# Designing a nanobody against a DUF2007 domain-containing protein

The target is a DUF2007 domain-containing protein from Streptosporangiales.

Target sequence: MDAIMMLGWLLEHDVNALIRVDAERGGIRPWTFHASGGPQDDRWTVRADAYSAEECLQQVRKALRAHGLDLPEQGS

Starting nanobody, numbered sequentially along the chain: QVQLQESGGGLVQAGGSLRLSCAASGSSISRAPVGWYRQAPGKQREFVAISGDGFTSYAGSVKGRFTISRDNAKNTVYLQMNSLEPEDTAVYYCNVDTPRGEYWGQGTQVTVSA

Structure prediction before any mutation:
Amino acid sequence: MDAIMMLGWLLEHDVNALIRVDAERGGIRPWTFHASGGPQDDRWTVRADAYSAEECLQQVRKALRAHGLDLPEQGS
Amino acid sequence: QVQLQESGGGLVQAGGSLRLSCAASGSSISRAPVGWYRQAPGKQREFVAISGDGFTSYAGSVKGRFTISRDNAKNTVYLQMNSLEPEDTAVYYCNVDTPRGEYWGQGTQVTVSA
């Protein structure tokens, strides 16, 4: 699953999300993911920071499982 | 094997603060996801917060009031609880998810009075 497909999937599940890369944090986890979801008046939040896009997606998968969201596997 | 010991619970008035500790022994938890969960009488255990390697997440009911943190030198995870409400009253458990298995502490009671 690439990042664009992931953001689309999250949108379908009523999750606000962004992925950002910060070139000034090169070598110190420049990939950042933010999300919020759940009840509109009581939204949970997720933050992940990673060294690569691939690591970021794996951290995101783990974080979202705490909220009952299982991202589809790459290529399935 | 990992053994987890929670501490820091107690009785506090609404609006007050507490800091819970989850101290691990047997193995390092510095890279493992460690979470806090709570269970009030007559209710199902619910997610509160989790800290993993590079990520954090909070339940909506505690965001902005609770902060999870780690001290890897002490092999300990903390939950700072501010602006406590009577609805936060519960037994709080920590949990670690390692390649060898999932481990739970025995819990610490938090009671918030009006």
């Amino acid at each position: 699953m690439d990042a664009i497909m992931m953001l689309g999937w999250l949108l379908e599940h009523d999750v606000n999300a962004l992925i950002r890369v910060d070139a000034e944090r090169g070598g110190i986890r420049p990939w950042t993911f933010h999300a919020s979801g759940g009840p509109q008046d009581d939204r949970w939040t997720v933050r992940a920071d990673a060294y690569s896009a691939e690591e970021c997606l794996q951290q995101v998968r783990k974080a979202l499982r705490a909220h009952g969201l299982d991202l589809p596997e790459q290529g399935s | 094997q990992v053994q987890l010991q929670e501490s820091g619970g107690g009785l506090v008035q609404a609006g007050g603060s507490l800091r819970l500790s989850c101290a691990a022994s047997g193995s390092s938890i510095s890279r493992a996801p460690v979470g806090w969960y709570r269970q009030a009488p007559g209710k199902q255990r619910e997610f509160v917060a989790i800290s993993g390697d590079g990520f954090t997440s909070y339940a909506g009911s505690v965001k902005g009031r609770f902060t999870i943190s780690r001290d890897n030198a002490k092999n300990t995870v903390y939950l700072q609880m501010n602006s406590l409400e009577p609805e936060d009253t519960a037994v709080y458990y920590c949990n670690v998810d390692t390649p060898r298995g999932e481990y739970w502490g025995q819990g610490t009671q938090v009671t918030v009075s009006a």

All structures and binding effects described here come from computation, and none has been tested by experiment.

Step 1. Arg31Glu/Pro33Val/Pro99Gly alters two nanobody residues in CDR1 and one in CDR3, none of which makes a stable contact with the target. The combination is predicted to improve binding and becomes the baseline. The new residues also lack stable contacts. Elsewhere, the backbone of nanobody Gly60 gains a hydrogen bond to target Asp42, while nanobody Asp53 comes near the similarly charged target Glu55. Removing two conformationally restricted prolines may let the loops settle differently, but the benefit cannot be assigned to any one change.

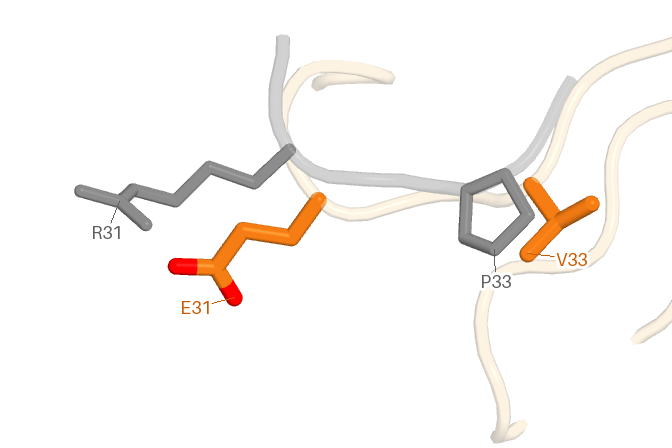
Pro33Val and Arg31Glu, with old side chains in gray and new ones in orange; target residues, blue in these close-ups, are too distant to appear here. Here and below, any dashes link polar atoms that lie close in one sampled model; the text counts only contacts that most of the models share.

Step 2. Ser57Ala removes a hydroxyl from CDR2. The serine hydrogen-bonds to the backbone of target Thr45 in a strand and to target His67 in a helix, and it rests against target Val46. This change is predicted to impair binding severely, so the baseline keeps serine. No reliable bound arrangement emerges for the variant. Alanine fits in the same space but has no side-chain hydrogen-bonding group, which suggests that the small hydroxyl matters as a link between the target's strand and helix.

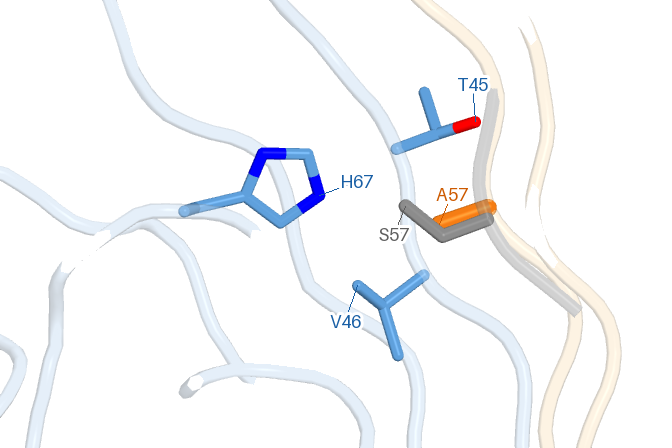
Ser57Ala with target Thr45, Val46 and His67, the two designs superimposed.

Step 3. Phe55Leu replaces an aromatic CDR2 side chain with a branched aliphatic one. The phenylalanine lies against target Ala48 in the strand and target Gln59, Lys62 and Ala63 in the helix. Binding is predicted to diminish sharply, and the change is discarded. The modeled complex is too uncertain to show what leucine touches. Two alanines and the carbon portions of glutamine and lysine can form a nonpolar seat for a flat ring. Leucine is hydrophobic too, but probably lacks the size and shape to fill it.

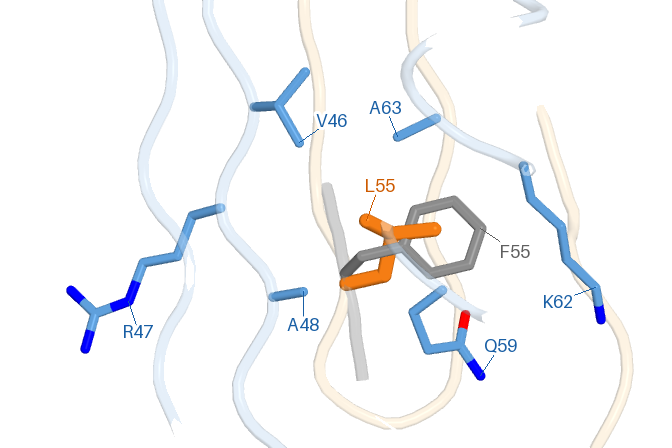
Phe55Leu with nearby target residues, including Ala48, Gln59, Lys62 and Ala63.

Step 4. Ile50Arg puts a long, positively charged side chain at the start of CDR2, where isoleucine only grazes Ala63 and Ala66 of the target helix. The substitution is predicted to impair binding greatly, and isoleucine stays. The variant has no dependable placement on the target. A likely explanation is that there is little room beside these alanines, whose methyl groups also offer nothing to compensate a charge. A light contact need not mean that a position is free to vary.

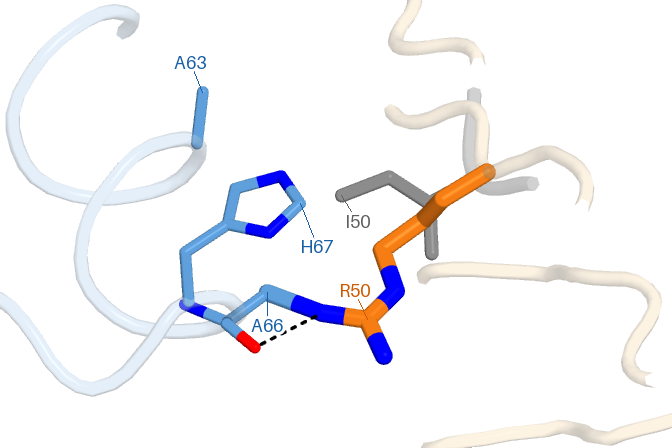
Ile50Arg beside target Ala63, Ala66 and His67.

Step 5. Gly54Ser/Thr56Ile/Ser57Ala changes the stretch of CDR2 that runs along the target strand. Nanobody Gly54 and Thr56 form backbone-to-backbone hydrogen bonds with target Asp49 and Arg47, respectively, while Ser57 engages target Thr45, Val46 and His67. Together the changes are predicted to diminish binding drastically, and none is kept. The binding geometry becomes uncertain. Ser57Ala alone had a similarly large effect in step 2 and could account for this result, so we cannot tell whether the other two changes are tolerated.

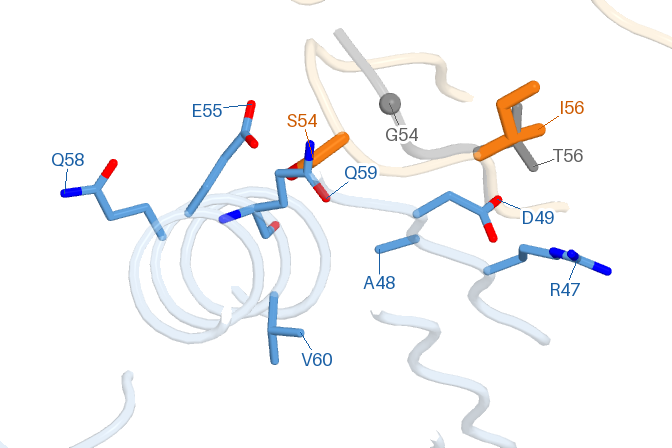
Gly54Ser and Thr56Ile with the two designs superimposed, near target residues including Arg47, Ala48, Asp49 and Gln59.

Step 6. Tyr58His places a smaller, more polar ring in CDR2, at a position whose backbone pairs with that of target Thr45. This is predicted to impair binding, so tyrosine remains. Histidine preserves the pairing, and its backbone makes a further hydrogen bond to the same threonine, but nanobody Gly60 loses its bond to target Asp42. Tyrosine may help position the segment that follows it. A bond gained at the altered residue has to be weighed against what its neighbors lose.

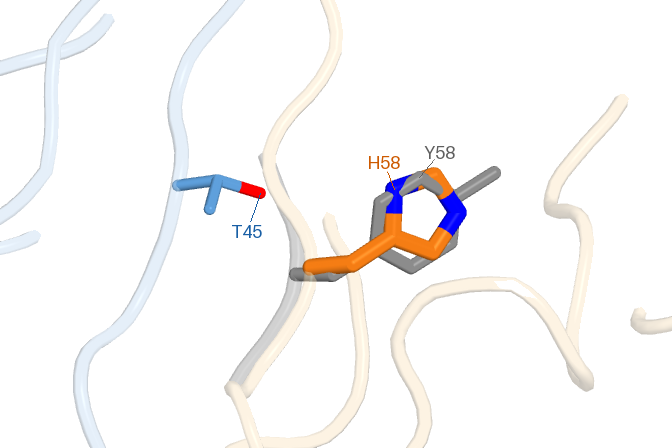
Tyr58His next to target Thr45.

Step 7. Phe55Ser substitutes a small polar side chain for the CDR2 ring that contacts target Ala48, Gln59, Lys62 and Ala63. The change is predicted to diminish binding steeply and is not adopted. Modeling yields no trustworthy complex. Serine would leave most of the ring's space empty, and a hydroxyl is a poor replacement for broad nonpolar contact. As with leucine, the likely problem is a failure to fill the space between strand and helix.

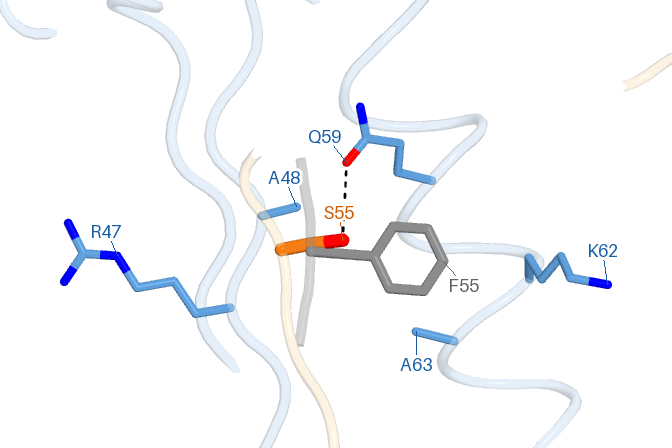
Phe55Ser with target Arg47, Ala48, Gln59, Lys62 and Ala63.

Step 8. Ala59Leu enlarges a side chain at the end of CDR2, where alanine makes only glancing contact with target Arg43 and Trp44. Leucine is predicted to boost binding and joins the baseline. It lies against Asp42 in a target loop, and nanobody Ser61 gains an additional hydrogen bond to that aspartate. Even a charged residue has carbon atoms against which a hydrophobic side chain can rest. The longer leucine probably reaches this surface and helps steady the neighboring polar contacts.

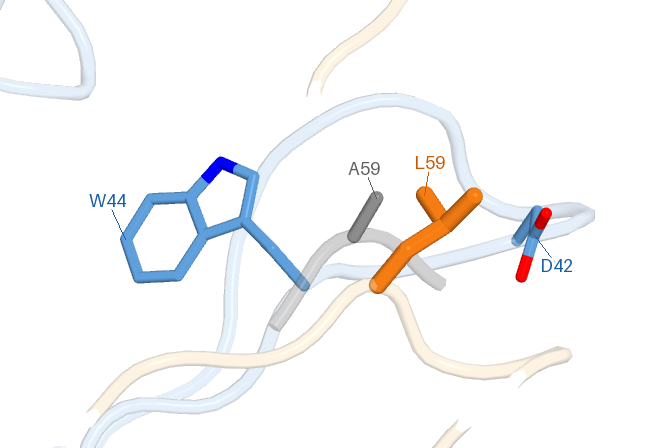
Ala59Leu beside target Asp42 and Trp44.

Step 9. Ser57Asp introduces a negative charge at the CDR2 serine that hydrogen-bonds to target Thr45 and His67 and touches target Val46. Binding is predicted to be strongly impaired, and the baseline is unchanged. The nanobody adopts a different bound position, with Asp57 against target Ile28 and hydrogen-bonded to target Tyr51. These contacts belong to another arrangement and do not add to the original interface. Aspartate is larger than serine and normally cannot donate a side-chain hydrogen bond. Together with the alanine result, this suggests that the site needs a compact hydroxyl.

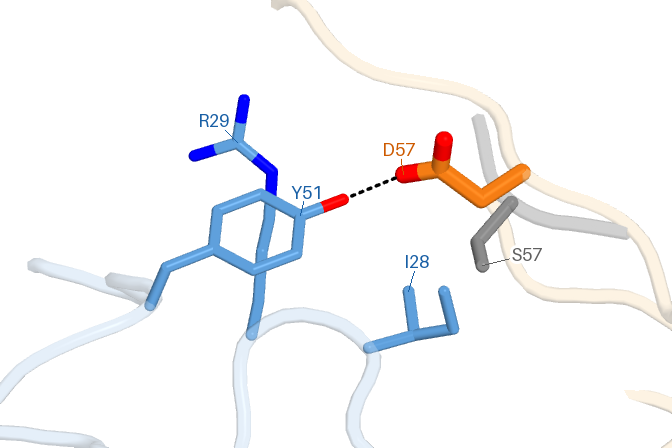
Ser57Asp with target Ile28, Arg29 and Tyr51, the two designs superimposed.

Step 10. Gly101Thr adds a branched side chain in CDR3, at a glycine with no persistent target contact. This change is predicted to improve binding and is carried forward. Threonine makes no lasting contact either, but nanobody Ile50 now sits firmly against target Ala66. Replacing glycine restricts backbone flexibility and might help organize the binding face, although the contacts do not show how the effect would reach Ile50.

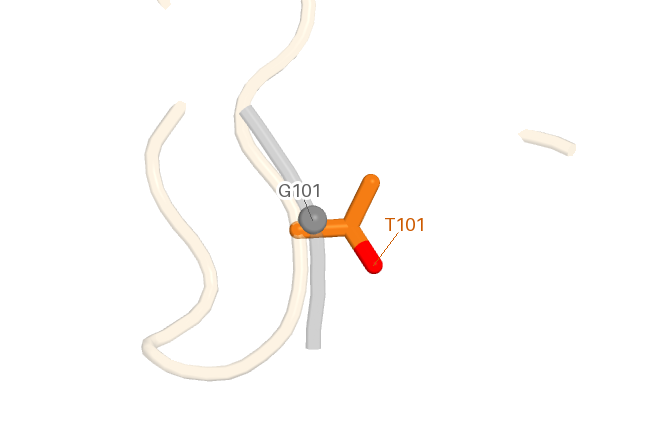
Gly101Thr, with no target residue near enough to be shown.

Step 11. Phe55Glu puts a carboxylate in place of the CDR2 ring nestled among target Ala48, Gln59, Lys62 and Ala63. It is predicted to impair binding heavily, so phenylalanine is retained. No convincing bound structure is obtained. Although target Lys62 could in principle pair with an acid, glutamate would give up the ring's packing surface and bring a charge close to the target's alanines. An opposite charge nearby is apparently not enough to make up for this.

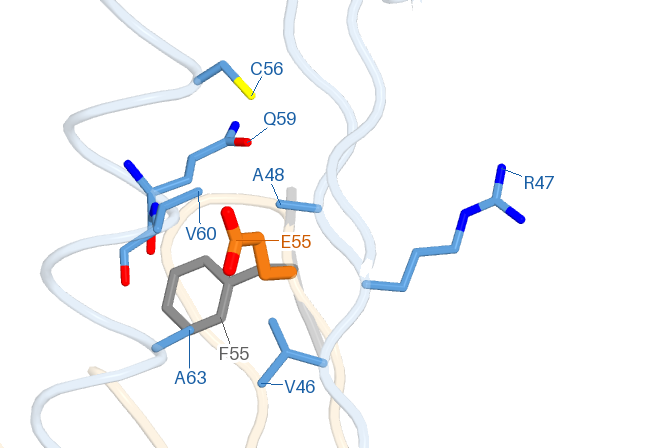
Phe55Glu with the two designs superimposed, among target residues including Val46, Ala48, Gln59 and Ala63.

Step 12. Val34Ala shortens a CDR1 side chain that has no regular contact with the target. The smaller residue is predicted to boost binding, and this variant becomes the baseline. Ala34 itself forms no stable contact, but two appear elsewhere. Nanobody Val33, introduced in step 1, now rests against target Lys62, and nanobody Asp97 forms a salt bridge with target Arg65. The change may adjust packing within the nanobody so that CDR1 and CDR3 can approach the target helix more closely.

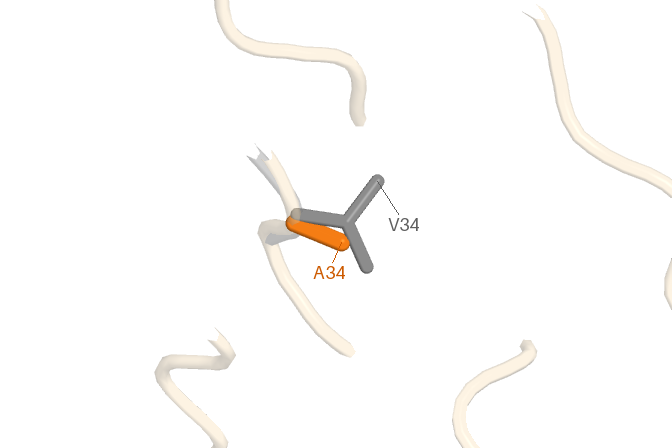
Val34Ala, with no target residue within drawing distance.

Step 13. Ile50Trp brings a bulky aromatic side chain to the CDR2 position that now lies against target Ala66. The change is predicted to diminish binding greatly and is set aside. Where the variant would bind is uncertain. Tryptophan is largely nonpolar, so charge cannot be the whole explanation for the results with both tryptophan and arginine. What they share is greater size than isoleucine, making crowding against the helix a plausible cause.

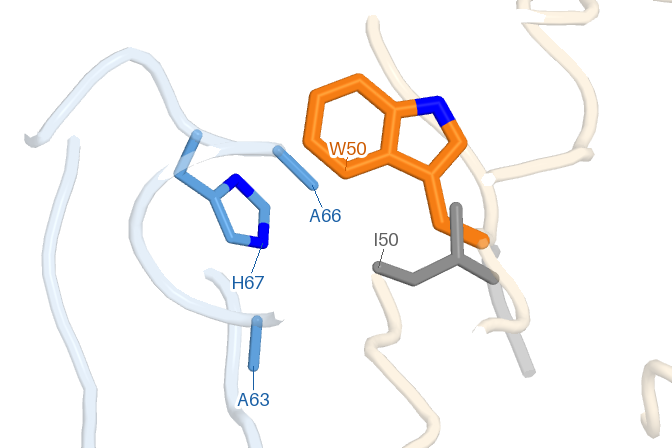
Ile50Trp near target Ala63, Ala66 and His67.

Step 14. Asp97Asn neutralizes the CDR3 residue that forms a salt bridge with target Arg65, while keeping nearly the same shape. Binding is predicted to stay about the same, and the baseline keeps aspartate. Asparagine has no stable target contact, and nanobody Val33 also loses its contact with target Lys62. These interactions therefore seem to contribute little, perhaps because water competes for exposed charged groups. This also cautions against attributing the gain in step 12 simply to the contacts that appeared there.

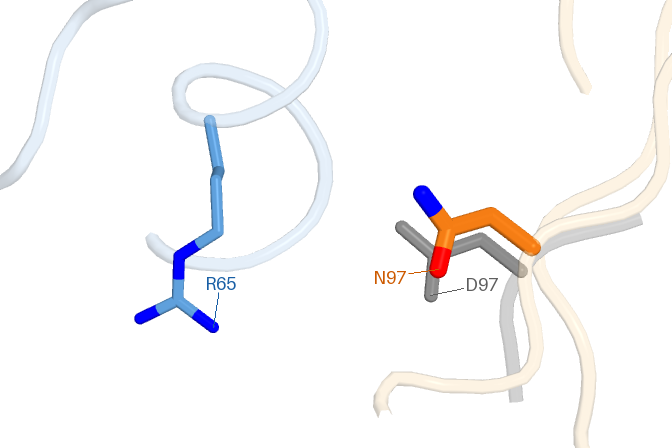
Asp97Asn and target Arg65.

Step 15. Ile50Phe/Asp53Asn/Phe55Tyr changes three CDR2 residues. Ile50 touches target Ala66, and Phe55 sits among target Ala48, Gln59, Lys62 and Ala63. Asp53 forms a salt bridge with target Arg29, lies near the negative target Glu55, and hydrogen-bonds through its backbone to target Gln59. The set is predicted to impair binding severely, and all three changes are dropped. No reliable complex is available to inspect. Extra bulk at position 50, loss of the salt bridge and a hydroxyl added to the ring could each contribute, but none of these changes is tested alone.

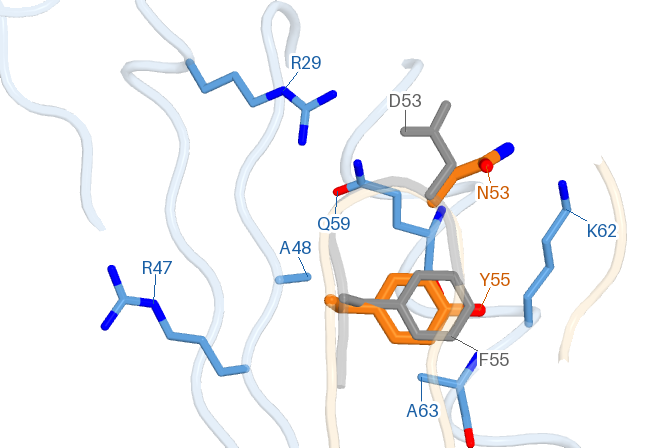
Phe55Tyr and Asp53Asn with the two designs superimposed, near target residues including Arg29, Ala48, Gln59, Lys62 and Ala63.

Step 16. Phe55Leu is applied again, now to a baseline that has acquired Ala59Leu, Gly101Thr and Val34Ala since step 3. The CDR2 phenylalanine still contacts target Ala48, Gln59, Lys62 and Ala63. Once more, leucine is predicted to diminish binding sharply and is rejected. The bound arrangement is again unresolved, suggesting that gains elsewhere have not reduced the interface's dependence on the ring.

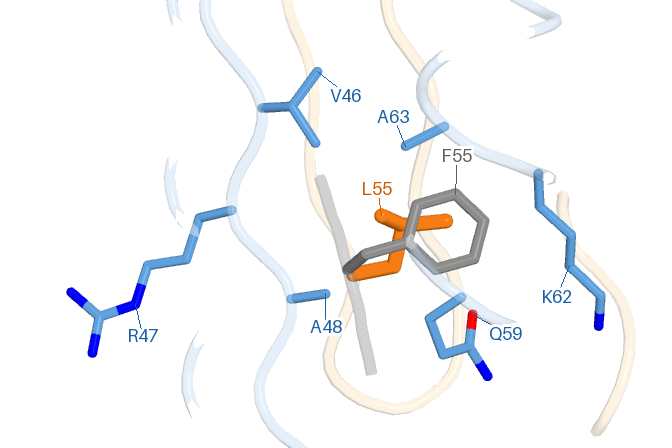
Phe55Leu among target Val46, Arg47, Ala48, Gln59, Lys62 and Ala63.

The best design is the baseline from step 12, carrying Arg31Glu/Pro33Val/Val34Ala/Ala59Leu/Pro99Gly/Gly101Thr. It is predicted to bind much better than the starting nanobody, and its interface is modeled with confidence.

Final sequence: QVQLQESGGGLVQAGGSLRLSCAASGSSISEAVAGWYRQAPGKQREFVAISGDGFTSYLGSVKGRFTISRDNAKNTVYLQMNSLEPEDTAVYYCNVDTGRTEYWGQGTQVTVSA

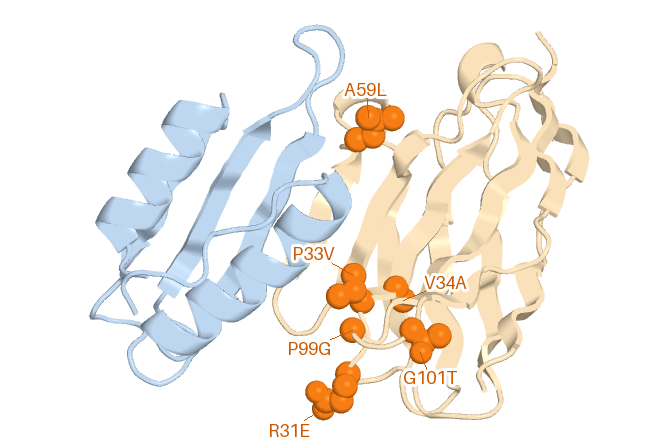
The final complex, with the target in pale blue, the nanobody in pale orange and side chains that differ from the start as orange spheres.

For this target, the predictions favor an interface built on CDR2, with the backbones of nanobody Gly54, Thr56 and Tyr58 paired to target Asp49, Arg47 and Thr45. The clearest side-chain preferences in the nanobody are a phenylalanine ring at 55, filling the space between strand and helix, and a small serine hydroxyl at 57, linking target Thr45 and His67. Position 50 suits a compact hydrophobic residue such as isoleucine against target Ala66. Tyrosine is preferred to histidine at 58, and leucine to alanine at 59, where it joins nanobody Gly60 and Ser61 in engaging target Asp42.

At the edges, the salt bridge from nanobody Asp97 to target Arg65 appears dispensable, while the value of the one from nanobody Asp53 to target Arg29 remains unsettled. The predictions argue against smaller or charged replacements for nanobody Phe55, removing the hydroxyl or adding an acid at 57, and bulkier residues at 50. They favor preserving that core and adjusting its surroundings, including CDR1 and CDR3 positions such as 34 and 101 that make no stable target contact themselves.